# Mutations at the interface of a minibinder and a MarR-type protein

Target, an HTH marR-type domain-containing protein: MPRDRRADDPAALQEALAGFVRAFGLHQPETTPCGQQISVSEAHALGELAQEGELRQVELTRRLRLQKSTVSRLVTQLSARGWVERAPAPDDGRGVVLRLTPSGRRAAQNLAQARRERFSQLLEAIPAHERAGVLHALDVMVEALDE

Starting minibinder, 84 residues: GIFIIDYIYYYSILFQINKLAFKLVKKNKKNAEENTKYLISQADQYMSELEELKKEADEDDKKDIDKLLKKFSSLKKDMEEYLQ

The site is largely helical. Binder helix 1 covers nonpolar target residues, including P10, L17, V21 and L145, and reaches polar target S39, S41 and H44. Helix 2 meets target A11 and Q14, while helix 3 faces target Q67, S69, T70 and R73.

All structures and binding effects are computed with a model, not measured. Each design is compared with its parent, the best design so far, and its mutations are retained only where stated. Residues belong to the binder unless assigned to the target.

## Design 1

Combining A to Y at position 21, L to K at 24, D to L at 61 and D to Q at 64 gives a poorer predicted binder. In the parent, A21 and L24 rest against target P10, and both aspartates pair with target R73. The variant cannot be placed reliably, leaving the cause unresolved.

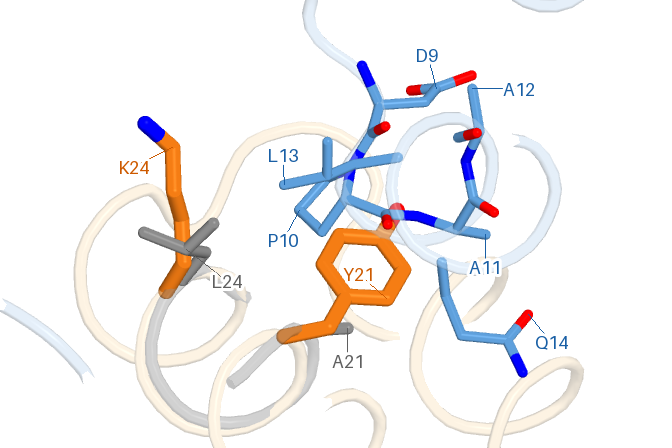
A to Y at 21 and L to K at 24, overlaid on the parent's pose near target P10 and Q14, with old side chains gray, new ones orange and target residues blue. The close-ups each come from a single predicted structure, whose polar contacts are dashed; only those that persist from model to model count as bonds in the text.

## Design 2

L to T at position 39 yields a comparable predicted binder. This helix 2 residue trades packing against target Q14 for a hydrogen bond, while Y46 loses its own bond there, so the effects may cancel.

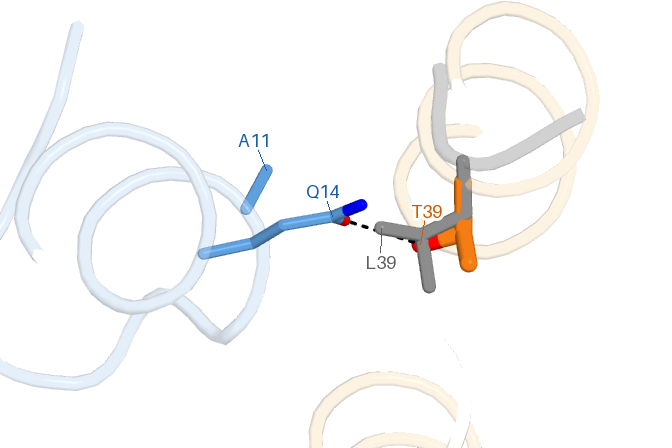
L to T at 39, beside target A11 and Q14.

## Design 3

With L to Y at position 24, the design is a poorer predicted binder. Leucine contacts target P10, whereas the variant's binding mode is uncertain. A bulkier, more polar side chain may fit poorly against the proline.

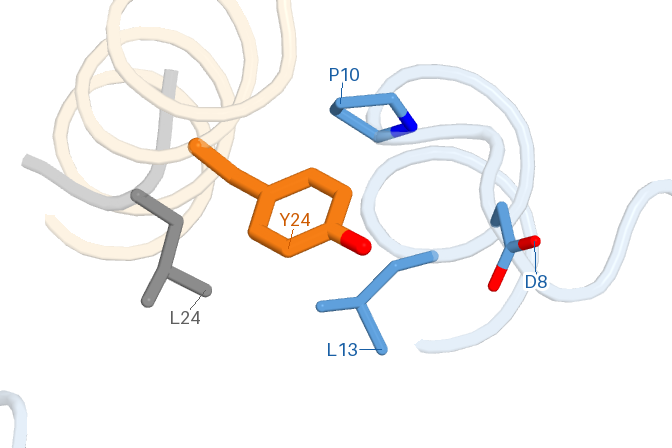
L to Y at 24, near target D8, P10 and L13.

## Design 4

Y to M at position 7 leaves predicted binding about the same. Methionine only grazes target H27, where tyrosine packed. Elsewhere, Y10 gains a hydrogen bond to target R22 and N18 replaces Y46 in bonding to target Q14, possibly compensating.

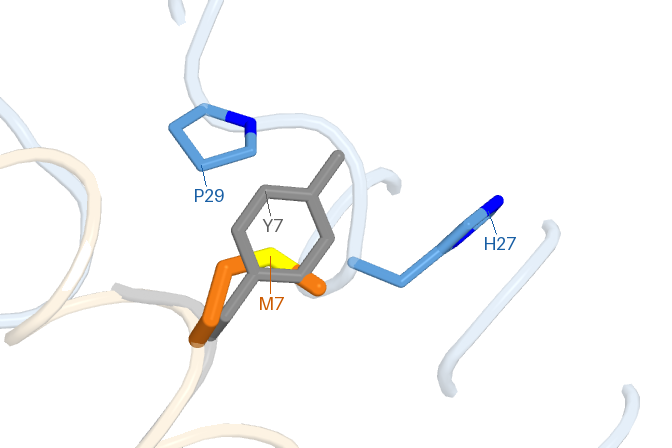
Y to M at 7, with target H27 and P29.

## Design 5

K to Y at position 67 makes neither a better nor a poorer predicted binder. Tyrosine preserves packing with target Q67 but drops the hydrogen bond to target S69, suggesting that this bond is dispensable.

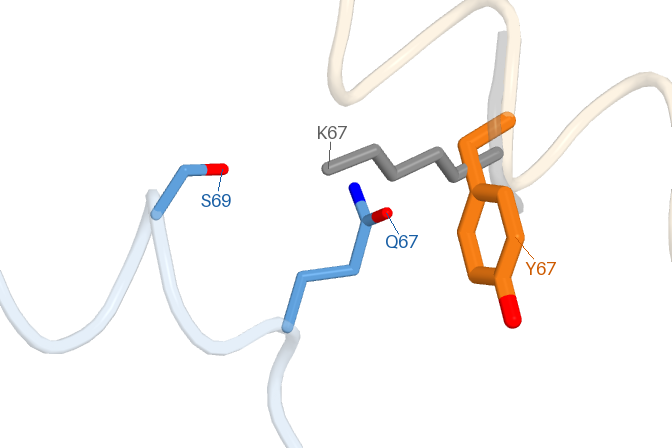
K to Y at 67, beside target Q67 and S69.

## Design 6

Y to F at position 9 and D to R at 64 produce a poorer predicted binder. Phenylalanine lacks the hydroxyl that bonds to target H44, and arginine reverses a charge paired with target R73. Either could be costly, but no dependable pose emerges to distinguish them.

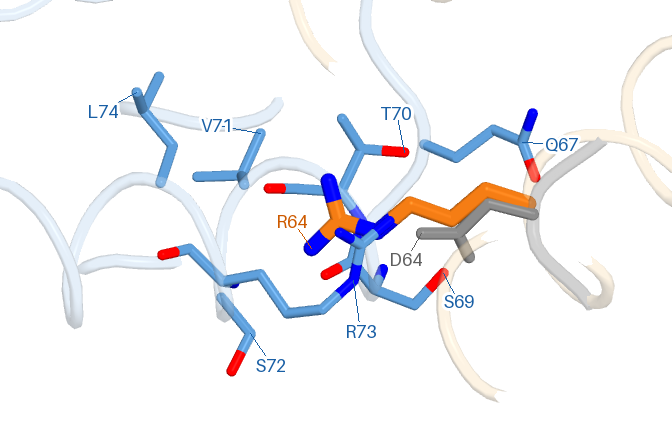
D to R at 64, overlaid on the parent's pose near target S69, T70 and R73.

## Design 7

With I to W at position 5 and L to F at 20, the design is a similar predicted binder. I5 contacts target R73, and W5 additionally reaches target L66, T70 and L74. F20 keeps target L145 and exchanges target M141 for A144. Lost packing by F3 and Y10 may offset the wider coverage.

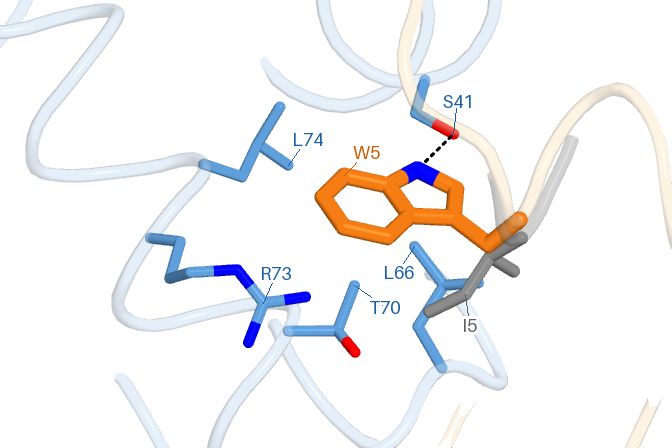
I to W at 5, with the parent overlaid on the new pose, near target L66, T70, R73 and L74.

## Design 8

I to V at position 2, Y to Q at 7, A to M at 21 and K to R at 67 make a poorer predicted binder. The new pose is uncertain. Methionine might crowd target P10 and Q14, where alanine fits, but its effect is not isolated.

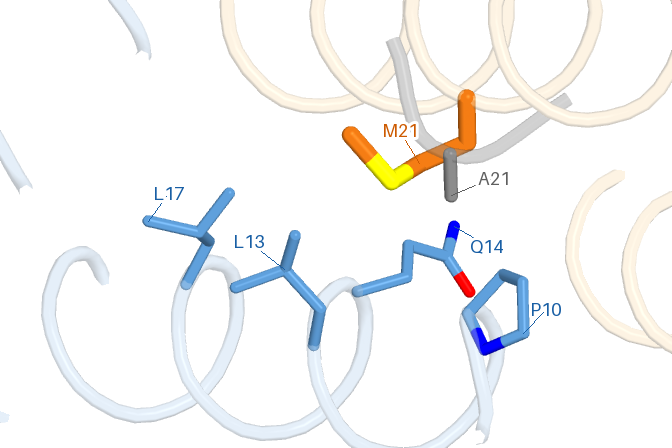
A to M at 21, near target P10 and Q14.

## Design 9

Pairing I to K at position 17 with A to L at 21 gives a poorer predicted binder, with no reliable placement. The parent's I17 lies against target Q14 and L17, and A21 against target P10 and Q14. Added charge or bulk could disrupt this packing.

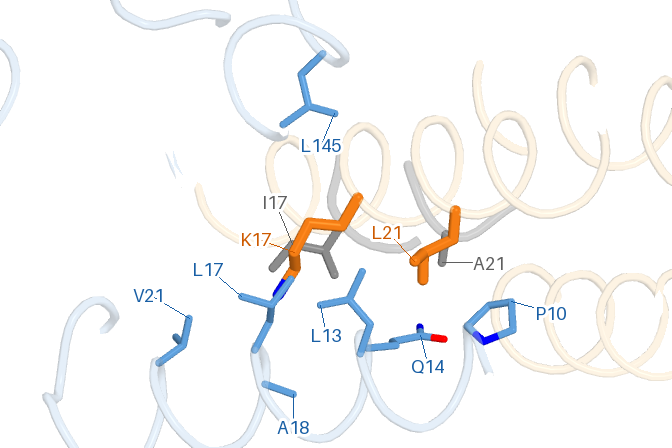
I to K at 17 and A to L at 21, facing target P10, Q14 and L17.

## Design 10

D to E at position 6, I to Y at 13, Q to D at 16 and D to L at 61 produce a better predicted binder, which becomes the parent.

Where I13 makes only marginal contact, Y13 packs against target V21, L26 and H27 and hydrogen-bonds to the target L26 backbone. Position 6 gives up bonds to target S39 and S41 to rest on target P29. D16, like Q16, only brushes target L145, and L61 forfeits the salt bridge to target R73. The ring filling a largely nonpolar patch is a plausible explanation, although the four effects are not separated.

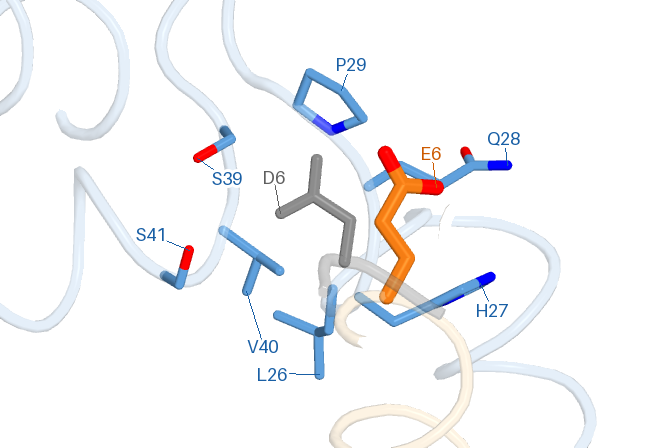
D to E at 6, with target P29, S39 and S41.

## Design 11

This design carries Y to E at position 10, L to N at 24, K to N at 63 and K to Y at 67, and is a poorer predicted binder. E10 hydrogen-bonds to target H27 but lacks tyrosine's packing across target V21, R22 and H27. Y13 also loses target H27, and N63 releases target Q67. The new polar contacts may not repay the lost aromatic packing.

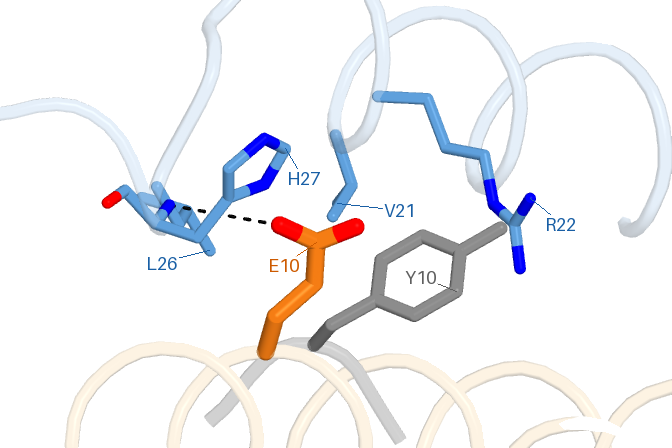
Y to E at 10, near target V21, R22 and H27.

## Design 12

I to N at position 2, Y to Q at 7, Y to F at 38 and D to E at 60 yield a better predicted binder, and all are retained. Positions 2 and 7 have little or no target contact before or after. F38 keeps target A11 but loses the hydrogen bond to target E15. E60 packs against target S69, replacing a hydrogen bond there and a salt bridge to target R73. These contacts do not explain the gain.

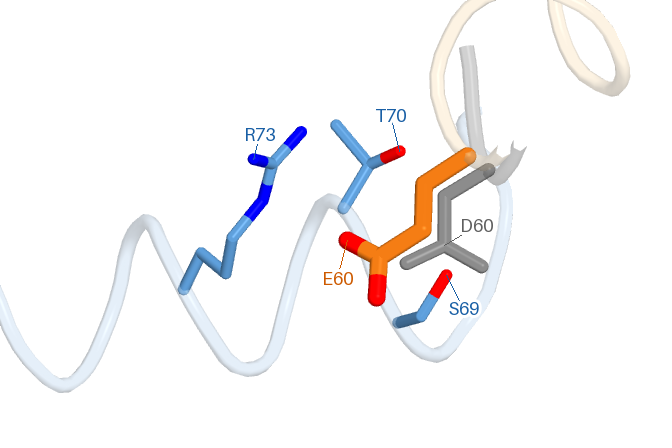
D to E at 60, beside target S69, T70 and R73.

## Design 13

Together, I to L at position 8, I to W at 17, L to V at 20 and F to I at 38 make a far poorer predicted binder. No trustworthy pose results. Tryptophan may overfill the space beside target Q14 and L17, while valine may fall short of leucine's partners, target M141 and L145.

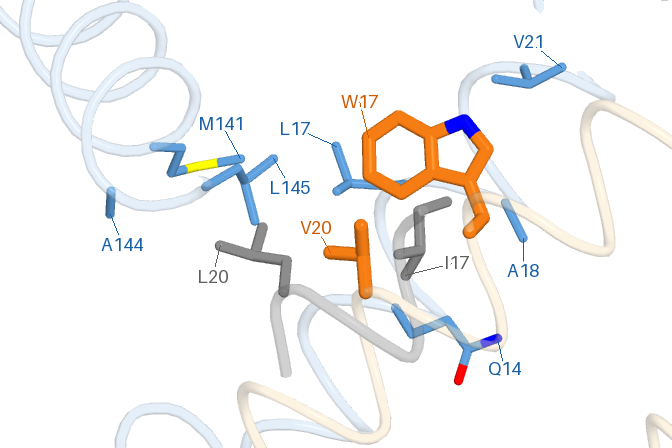
I to W at 17 and L to V at 20, near target L17, M141 and L145.

## Design 14

Y to L at position 13 gives a far poorer predicted binder. Tyrosine spans target V21, L26 and H27, and without it the complex cannot be modelled confidently. This single mutation suggests that hydrophobicity is insufficient here and that the ring's reach and flat face matter.

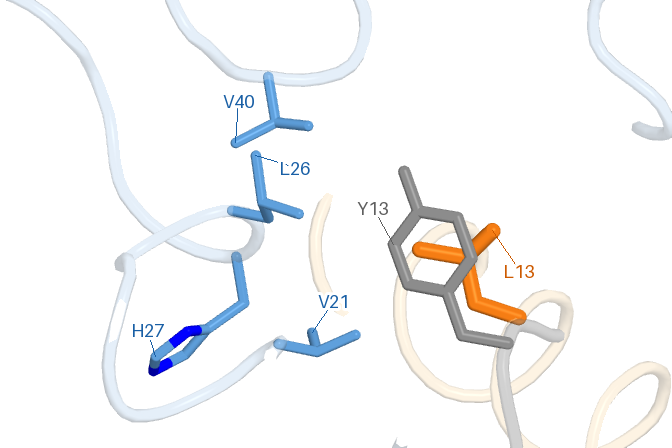
Y to L at 13, facing target V21, L26 and H27.

## Design 15

With Y to N at position 9, K to D at 30, F to S at 38 and L to N at 61, the design is a far poorer predicted binder. Its pose is unresolved. Small polar residues probably cannot replace the rings of Y9, against target V40, S41 and H44, and F38, against target A11, though no mutation is isolated.

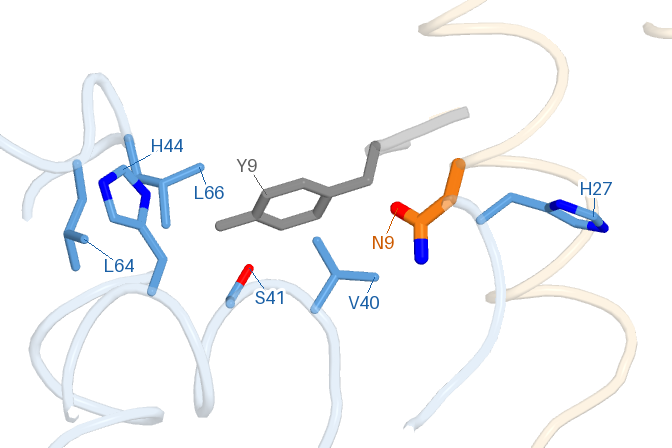
Y to N at 9, among target V40, S41 and H44.

## Design 16

Q to K at position 42 makes a better predicted binder and is carried forward. Both side chains only skim target Q14 from helix 2, so direct contacts offer no explanation.

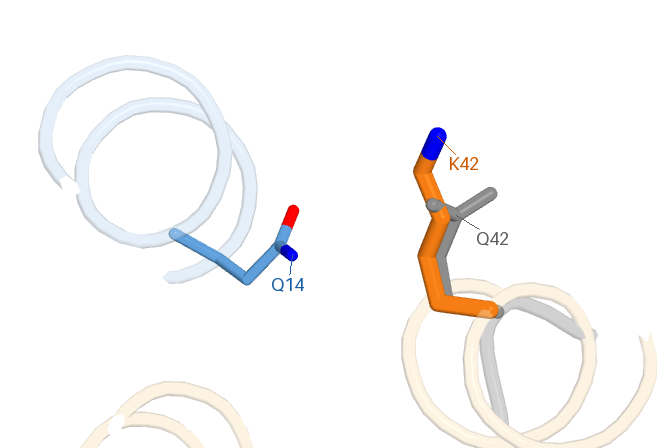
Q to K at 42, beside target Q14.

## Design 17

Y to A at position 13, I to T at 17, L to F at 24 and K to R at 63 result in a far poorer predicted binder. A13 and R63 lose steady contact with the target, although T17 hydrogen-bonds to target Q14 and F24 meets target P10. Given design 14, removing the Y13 ring probably contributes.

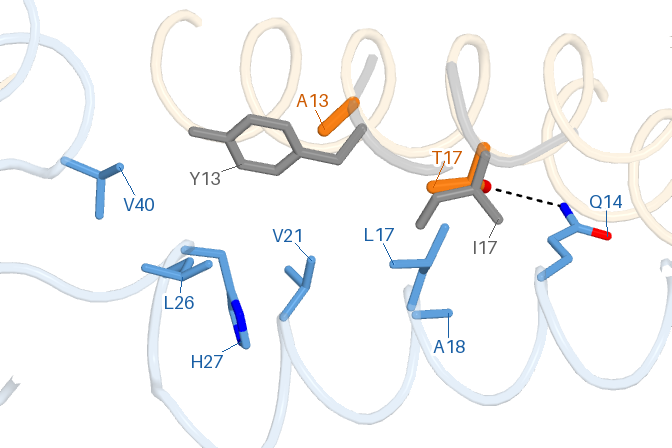
I to T at 17 and Y to A at 13, near target Q14, L17, V21 and L26.

## Design 18

G to S at position 1 and L to M at 39 give a better predicted binder, the new parent. Position 1 still lacks stable target contact. Position 39 shifts from target Q14 to P10, Y9 regains target L66, and N18 and Y46 lose hydrogen bonds to target Q14. Improved nonpolar packing may outweigh those losses.

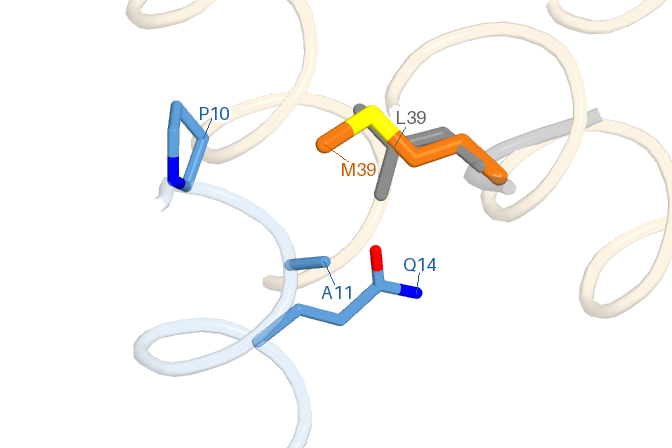
L to M at 39, with target P10, A11 and Q14.

## Design 19

Combining E to D at position 6, Y to L at 13, F to Y at 38 and D to E at 64 yields a poorer predicted binder. E64 preserves contacts with target L66, Q67 and T70, Y38 keeps target A11, and D6 leaves target P29 to bond with the backbone of target V40 and S41. Binder L13 retains only target V21, again pointing to the missing ring as a likely cost.

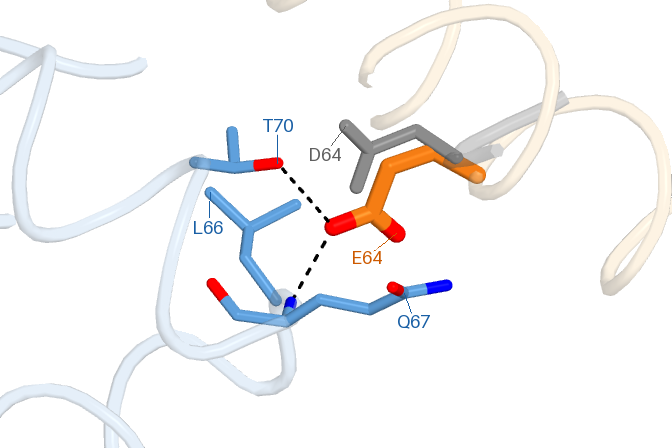
D to E at 64, beside target L66, Q67 and T70.

## Final design and interface preferences

Design 18 is the best overall and a far better predicted binder than the start.

Final sequence: SNFIIEQIYYYSYLFDINKLAFKLVKKNKKNAEENTKFMISKADQYMSELEELKKEADEELKKDIDKLLKKFSSLKKDMEEYLQ

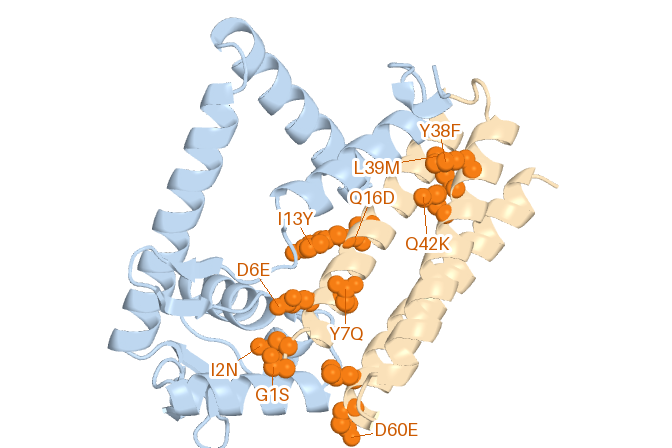
The final complex, with the target pale blue, the binder pale orange and side chains that differ from the start as orange spheres.

The predictions favor an aromatic face on helix 1. Y13, across target V21, L26 and H27, has the clearest support. Y9, bonded to target H44, and Y10, bonded to target R22, flank it, though their evidence comes from combined mutations. Farther along, the favored pattern is aliphatic I17, small A21 and L24 against target P10, Q14 and L17.

On helix 2, the best model places nonpolar F38 and M39 against target A11 and P10, and lysine is preferred to glutamine at 42. Polar contacts surround this core: D64 bonds to target Q67 and T70, while D16 and D58 pair with target R65 and R73.

The predictions disfavor leucine at 13 and tyrosine at 24. Less directly, they argue against replacing Y9 or Y10, adding charge or bulk at 17, enlarging A21 and removing the acid at 64.